Reading an antibody interface on an archaeal DUF4398 protein

The starting design is an antibody Fv whose VH and VL loops rest against a helical face of the target, a DUF4398 domain-containing protein from Archaea.

Target sequence: MADEKGGKQMAAFLIKKGDYLSGLAVTHAQSAEHEKAKKLYLQAASWYKKAGAEEKKKGAISLAREQASLEQEADK

Starting design: VH: EVQLEQSGAELMKPGASVKISCKATGYTFTKYLMEWIKQRPGHSLEWIGEIFPAEGDAYYNEKVKGKVTFTADASSNTAYMQLSSLTSEDSAVYYCARSGFSGSYWGQGTTLTVSS VL: DIELTQSPATLSVTPGDSVSLSCRASQSFVFQFHWYQQKSHESPRLLIKYTKYRDSGIPSRFSGSGSGTDFTLSINSVETEDFGVYFCQQIGVLPRTFGGGTKLDIK

Computed backbone of the complex, before any changes:
Amino acid sequence: MADEKGGKQMAAFLIKKGDYLSGLAVTHAQSAEHEKAKKLYLQAASWYKKAGAEEKKKGAISLAREQASLEQEADK
Amino acid sequence: EVQLEQSGAELMKPGASVKISCKATGYTFTKYLMEWIKQRPGHSLEWIGEIFPAEGDAYYNEKVKGKVTFTADASSNTAYMQLSSLTSEDSAVYYCARSGFSGSYWGQGTTLTVSS
Amino acid sequence: DIELTQSPATLSVTPGDSVSLSCRASQSFVFQFHWYQQKSHESPRLLIKYTKYRDSGIPSRFSGSGSGTDFTLSINSVETEDFGVYFCQQIGVLPRTFGGGTKLDIK
């Protein structure tokens, strides 16, 4: 009981860490800071992975790849 | 200007396969993911999945497991979606799209009709 | 999969009215929402990206807000060209999902 409750609380905590970083990534992306946004989405994906949140992890990776595309376009 | 031009309407029999194309112009095709969206008459939009054309890897909605295959041809700047084992449930308008912070661009849609 | 519930299903208004369209998610998100407009016989058009940012060329009468599970599209002083169907989309989780839509009709 304590282990299951603790496990759910830990996963929720880890997801909140990922969500915070994903939110920061949006702010940087809006400011055309695509390298920073990409890194933040990849960091969010790492937290989601630790949480076992596979669907959120995949979502963050997809968004990071979009930022990588925009980063290269901005360099030109 | 960014344009996504889809292949024309298809009339198919149940059990057949169909391949819908989406030709991209006005941007570097291989740098952006391409999404595919289904819309049945009177229904909402249904996200089918996405493909990254440079790598060719794709993510599919679980609801289309075994039904759909995405491919991309960098030499022709064209993405493809193949639907197999067609049923009347596959009758819909299908869109390719590129959406994100860089803007949103949608193909004109391809109407697929599956009838006996 | 994330379920998005849009309400109301249909909203009948007179041009000049101000309206709010609701989208509720089965899971919490931070900024990971888009809003689309679809007029009859047209492809969807992105209005609001990432909850609150208007896409290029979208009139300022459109705005978005929300957090957690509750997201809102607001149209201040509806114009005749605004009638159509509005869809929300979450983009924080794969697969991405759309809401069922809200039809904005003339009264």

Numbering runs sequentially along each chain. Binder residues carry VH or VL, and all others belong to the target. VH sits along the helix bearing K58, S62, R65, S69 and E73. VL touches E55 and K56 on that helix and covers another running through D19, G23, V26 and Q30.

All structures here are computed, and every verdict on binding is a prediction from a modeled interface, not a measurement. Each step modifies the best design so far, called the reference, and is compared with it.

Step 1. What happens with Y to W at position 59 of VH?

Result: The substitution is predicted to be very harmful. VH Y59, in CDR-H2, packs against K58, whereas the tryptophan variant cannot be placed on the target with confidence. The site may be particular about side-chain shape, but without a reliable pose the cause is uncertain.

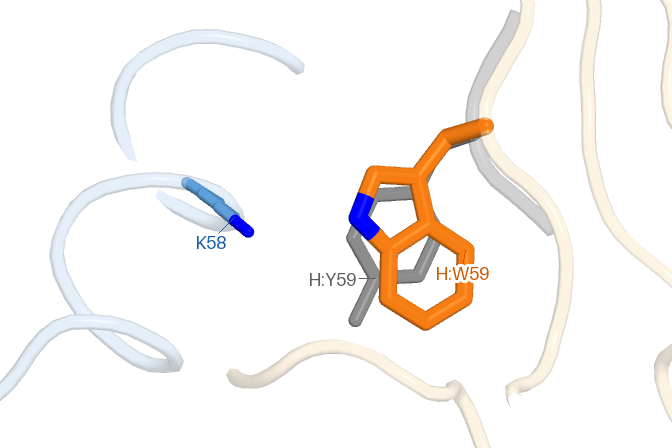
VH Y to W at position 59 near target K58, with the variant laid onto the earlier pose, the old side chain gray, the new one orange and target residues blue. Here and below, any dashes link polar atoms that lie close in one sampled model; the text follows the consensus of the predictions, so the two can differ.

Step 2. What follows from Y to F at position 32 and G to T at position 100 of VH, with Y to I at position 53 and G to Y at position 92 of VL?

Result: Predicted binding is improved, and this design becomes the reference. VL G92, in CDR-L3, only grazed the target, while tyrosine packs against D19 and K56 and hydrogen bonds to D19. VH F32 stays on S69 and trades a hydrogen bond to E73 for packing. VL I53 keeps the contact with Q30, and VH T100 finds no steady partner. Nearby, VH F101 moves from V26, A29 and Q30 to L63 and E66. The new tyrosine is a plausible contributor, though this step cannot divide the credit.

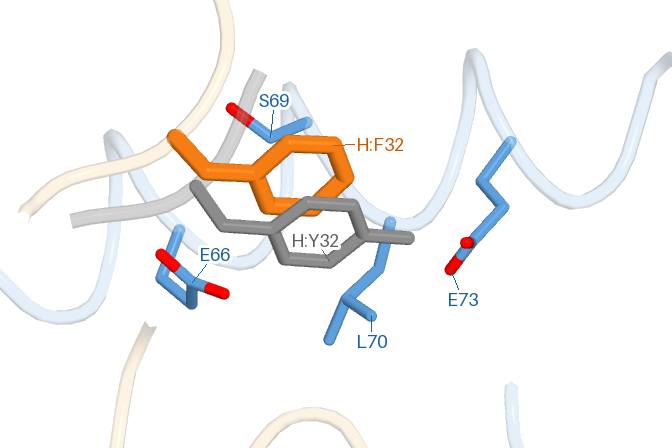
VH Y to F at position 32, with target E66, S69, L70 and E73.

Step 3. How does the design respond to D to Y at position 57 of VH and R to N at position 96 of VL?

Result: The pair is predicted to impair binding severely. In the reference, VH D57 forms a salt bridge with R65 and VL R96 hydrogen bonds to S62. Both charges are now gone, and no dependable pose emerges. Either substitution could be responsible.

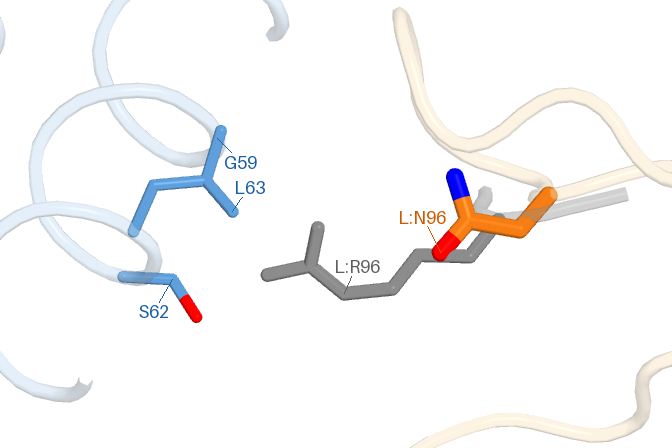
VL R to N at position 96, with target G59, S62 and L63.

Step 4. What about D to S at position 57 of VH and R to Y at position 96 of VL?

Result: This variant scores far below the reference in predicted binding, and its placement is again uncertain. Serine and tyrosine can both hydrogen bond, but neither is charged. That suggests polarity alone is not enough at one or both sites.

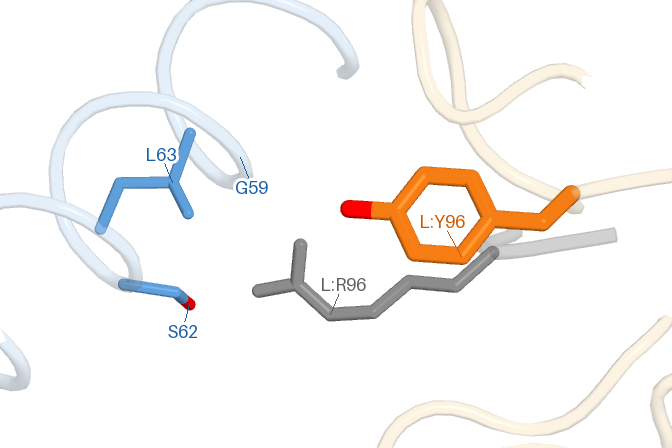
VL R to Y at position 96, with target G59, S62 and L63.

Step 5. What comes of F to L at position 32, L to Y at position 33 and S to R at position 102 of VH, plus Y to W at position 50 of VL?

Result: Predicted binding is greatly reduced. VH Y33 gains contacts with S62 and R65, and VH R102 forms a salt bridge with E73 in place of the serine's hydrogen bond to E66. However, VH L32 no longer reaches E73. VL W50 keeps only V26, giving up packing on A29 and Q30 and hydrogen bonds to Q30 and Q67. The new contacts apparently fail to offset the disruption, and no single culprit can be named.

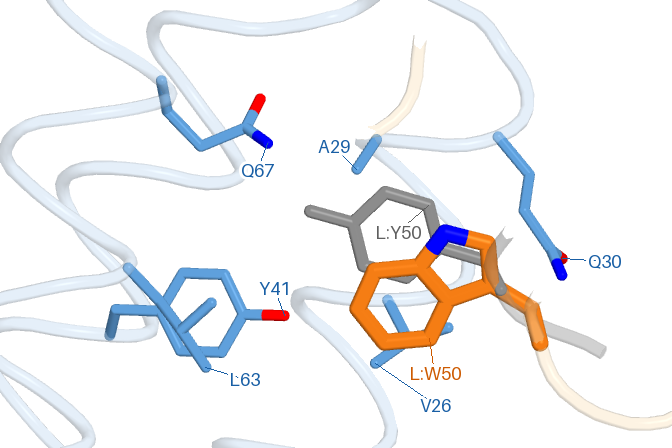
VL Y to W at position 50, with target V26, A29, Q30, Y41, L63 and Q67.

Step 6. What is the effect of E to Q at position 55 of VH and Y to L at position 50 of VL?

Result: Predicted binding is essentially unchanged, so the reference stays. VH Q55 loses the salt bridge to R65 and hardly meets it. VL L50 lets go of V26 and Q67 but still packs on A29 and Q30, keeping its backbone hydrogen bond to Q30. The salt bridge seems dispensable here, perhaps because VH D57 remains to pair with R65.

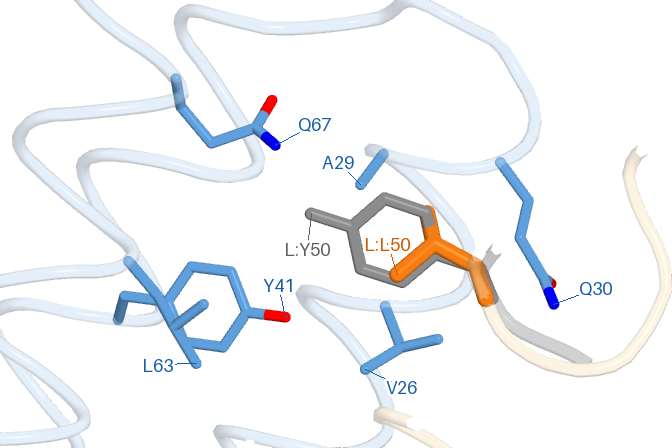
VL Y to L at position 50, with target V26, A29, Q30, Y41, L63 and Q67.

Step 7. How do Y to D at position 59 and S to W at position 99, both in VH, fare?

Result: Together they are predicted to be strongly harmful. VH D59 replaces ring packing on K58 with a salt bridge. VH W99 packs on L63 and E66, where serine only brushed E66. Meanwhile, VH F52 leaves S62, VH F101 leaves L63 and VH S102 leaves L70. An exposed salt bridge may be a poor substitute for the ring, or the tryptophan may crowd its neighbors.

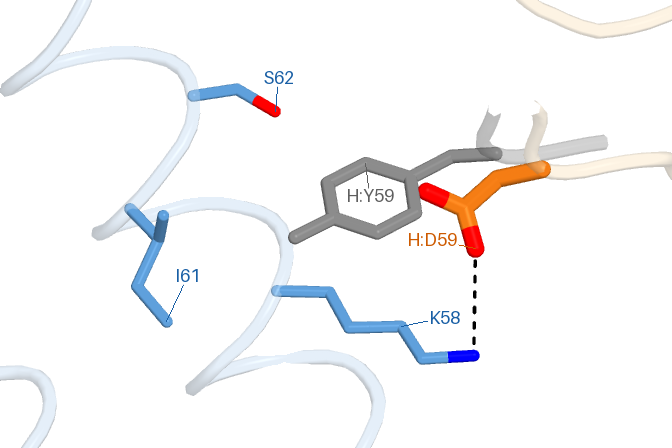
VH Y to D at position 59, with target K58, I61 and S62.

Step 8. What do Q to H at position 32 and R to K at position 96 of VL bring?

Result: They are predicted to improve binding, and both pass into the new reference. VL Q32, in CDR-L1, packed only on V26. Histidine nestles among S22, V26, Y41 and L63 and hydrogen bonds to Y41, a natural role for a ring that is both flat and polar. VL K96 keeps the positive charge but loses the S62 hydrogen bond and has no stable contact in this model. The histidine looks the likelier source of the gain, although it is not tested alone.

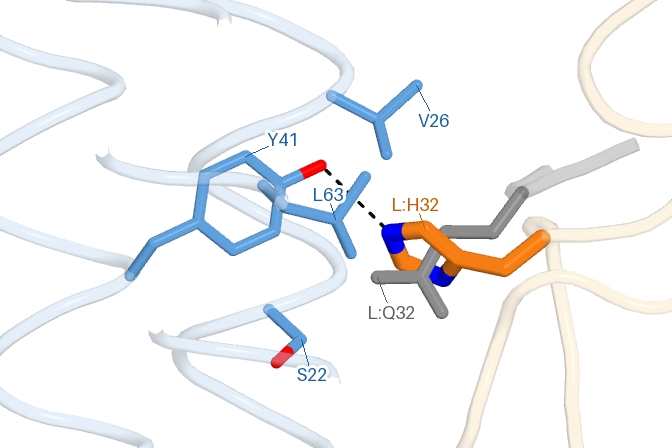
VL Q to H at position 32, with target S22, V26, Y41 and L63.

Step 9. What happens with F to W at position 32, Y to H at position 59 and S to A at position 99 of VH, alongside I to A at position 91 of VL?

Result: Predicted binding falls sharply. VH W32 adds L70 to its contacts with S69 and E73, while VH T100 loses L70. VH H59 only skims K58 and S62. VH A99 remains marginal, and VL A91 gives up a faint touch on L63. Weaker packing on K58 would fit the other changes at VH position 59, but the accompanying substitutions cloud that reading.

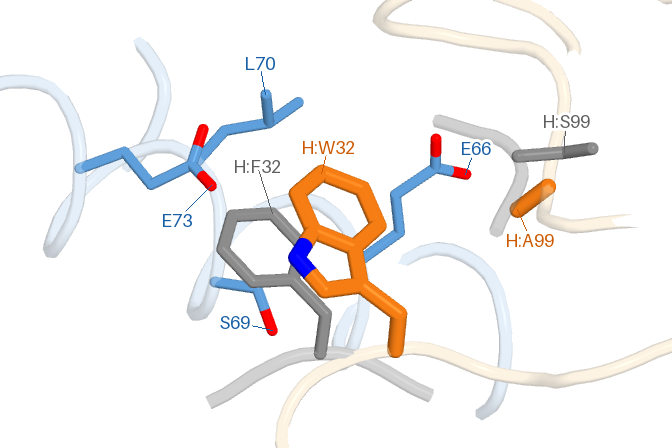
VH F to W at position 32 and S to A at position 99, with target E66, S69, L70 and E73.

Step 10. What does Y to F at position 92 of VL do on its own?

Result: It is predicted to impair binding. Phenylalanine still packs on K56 but loses both the hydrogen bond and the packing with D19, and VL Q27 loses its hydrogen bond to K56. Since only a hydroxyl is removed, its bond to the D19 carboxylate probably matters.

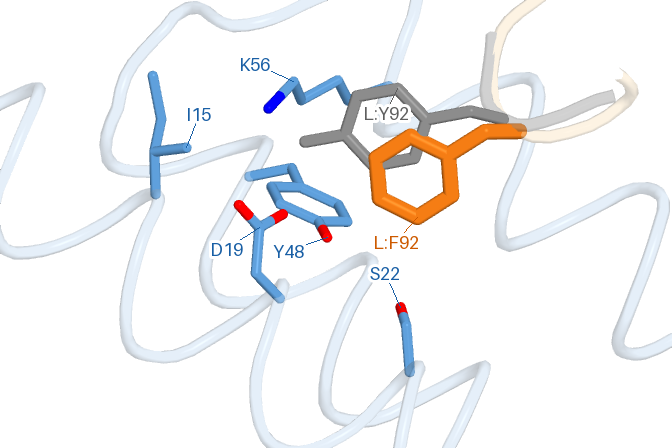
VL Y to F at position 92, with target I15, D19, S22, Y48 and K56.

Step 11. How does the design take E to R at position 50 of VH and I to T at position 53 of VL?

Result: Predicted binding is much reduced. VH R50 hydrogen bonds to S62 just as the glutamate did, and VL T53 swaps packing on Q30 for a hydrogen bond. VH T100 loses E66 and L70. These contacts do not readily explain so large a drop. One possibility is that a positive charge is unwelcome on a stretch bearing K58 and R65.

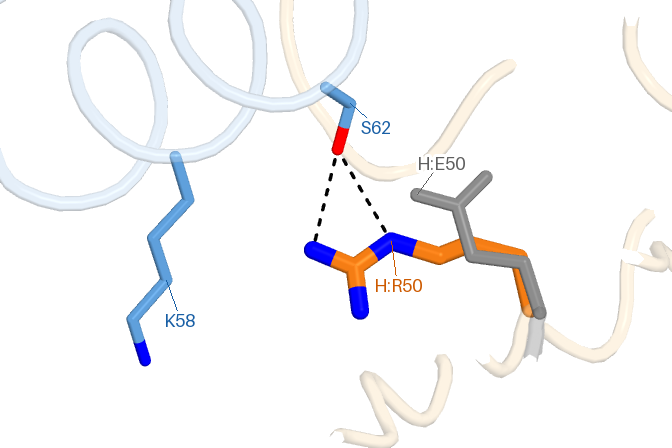
VH E to R at position 50, with target K58 and S62.

Step 12. What follows from D to Y at position 57 and F to K at position 101 of VH?

Result: The combination is predicted to be very harmful. VH Y57 packs on R65 but cannot form the salt bridge. VH F101, in CDR-H3, lay against A29 and Q30, whereas lysine turns to L70 and E73, and the whole pose shifts. Losing either the charge pair or the aromatic packing could unseat the binder.

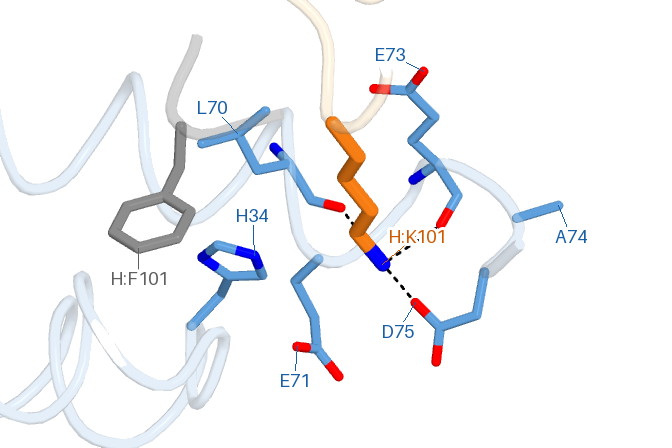
VH F to K at position 101, with the old binder laid onto the new pose and target H34, L70, E71, E73, A74 and D75 drawn.

Step 13. What happens with Y to G at position 92 of VL?

Result: In predicted binding, this variant scores below the reference. Restoring the starting glycine removes the hydrogen bond to D19 and the packing on D19 and K56, leaving only glancing contacts. This isolates one substitution from step 2 and shows that the tyrosine contributes in the current design.

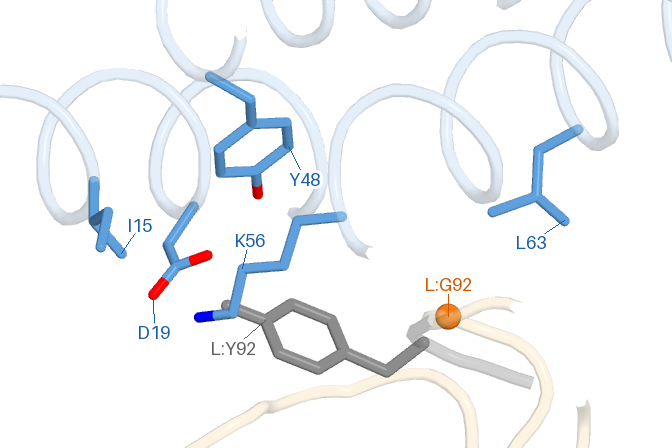
VL Y to G at position 92, with target I15, D19, Y48, K56 and L63.

Step 14. What is the effect of V to A at position 93 of VL?

Result: The substitution is predicted to be helpful and joins the reference. Alanine packs on E55 and K56 as valine did, and neighboring VL L94 gains packing on G59. The smaller, unbranched side chain may let CDR-L3 settle closer to the helix.

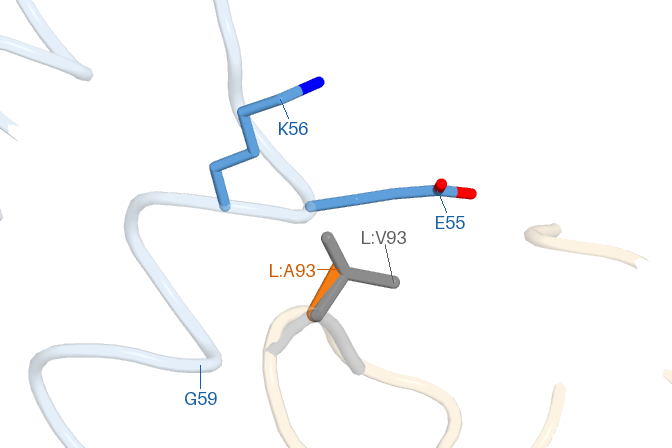
VL V to A at position 93, with target E55, K56 and G59.

Step 15. How do L to W at position 33 of VH and Y to F at position 92 of VL fare together?

Result: Predicted binding is reduced. VH L33 scarcely reached S62, while tryptophan hydrogen bonds to it and packs on S62 and R65. VL F92 now lies among S22, Y41, Y48, K56, A60 and L63 but again lacks the bond to D19. As in step 10, that loss may be the cost, and broader packing does not appear to repay it.

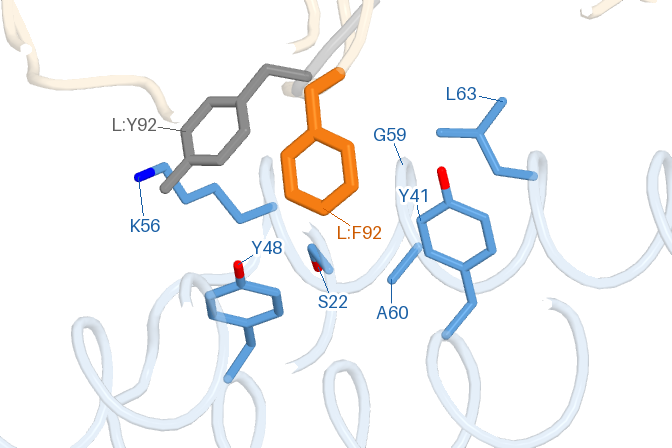
VL Y to F at position 92, with target S22, Y41, Y48, K56, G59, A60 and L63.

Step 16. What comes of T to R at position 100 of VH?

Result: This substitution is predicted to be harmful. VH T100 packs on L70, and arginine gives that up for a backbone hydrogen bond to E66. It forms no salt bridge with E66 or E73, so it seems to sacrifice a nonpolar contact without putting its charge to use.

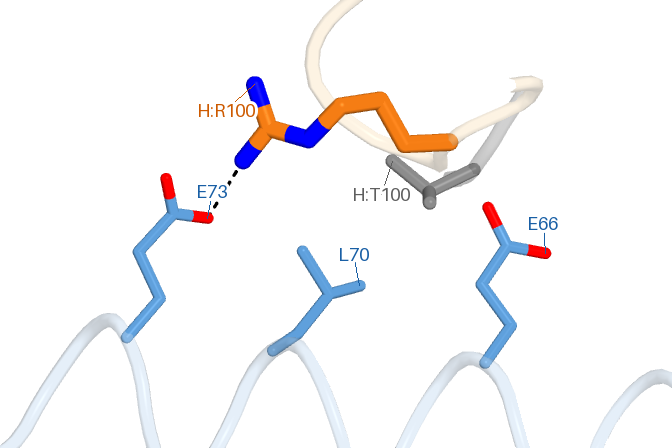
VH T to R at position 100, with target E66, L70 and E73.

Step 17. What about L to W at position 33 of VH with L to I at position 94 of VL?

Result: The pair is predicted to be harmless but brings no clear gain, and it is not carried forward. VH W33 again engages S62 and R65. VL I94 keeps the backbone hydrogen bond with E55 and the packing on K58 but loses G59. The two effects may cancel, or both may be small.

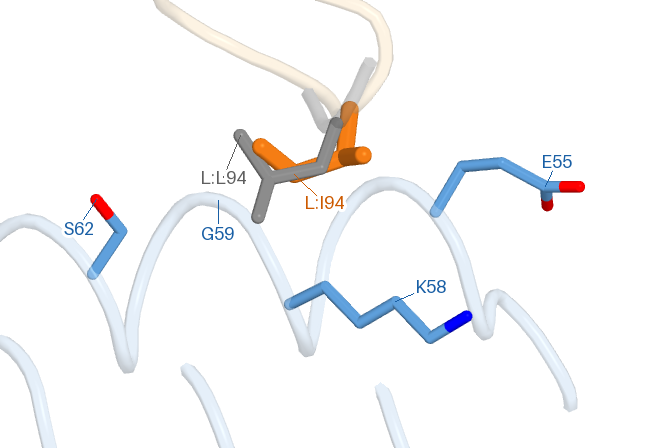
VL L to I at position 94, with target E55, K58, G59 and S62.

The best design overall is the reference from step 14, with a confidently modeled interface and predicted binding far above the start. It carries VH F32 and T100 and VL H32, I53, Y92, A93 and K96. In its model, VL K96 forms a salt bridge with E66.

Final design: VH: EVQLEQSGAELMKPGASVKISCKATGYTFTKFLMEWIKQRPGHSLEWIGEIFPAEGDAYYNEKVKGKVTFTADASSNTAYMQLSSLTSEDSAVYYCARSTFSGSYWGQGTTLTVSS VL: DIELTQSPATLSVTPGDSVSLSCRASQSFVFHFHWYQQKSHESPRLLIKYTKIRDSGIPSRFSGSGSGTDFTLSINSVETEDFGVYFCQQIYALPKTFGGGTKLDIK

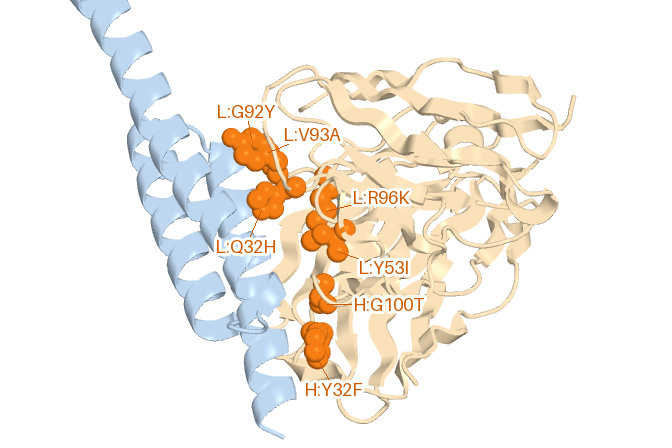
The whole final complex, with the target pale blue, the binder pale orange and side chains that differ from the start as orange spheres.

What does this target want from a binder? The predictions most clearly favor a tyrosine at VL 92 that bonds to D19 and packs on K56, a small alanine at VL 93, tyrosine over tryptophan at VH 59 against K58, and threonine over arginine at VH 100 against L70. With less certainty, because these positions change only in combination, they favor histidine at VL 32 beside Y41, acidic residues at VH 50 and VH 57 facing S62 and R65, phenylalanine at VH 32 and VH 101, and a positive charge at VL 96. There appears to be some freedom at VH 55 and VL 50.

The predictions argue against removing the hydroxyl that meets D19, replacing the ring on K58, or putting basic side chains in CDR-H3 simply because glutamates lie nearby. Extra contacts from bulky residues are no guarantee of better predicted binding, especially when established ones are lost in the exchange.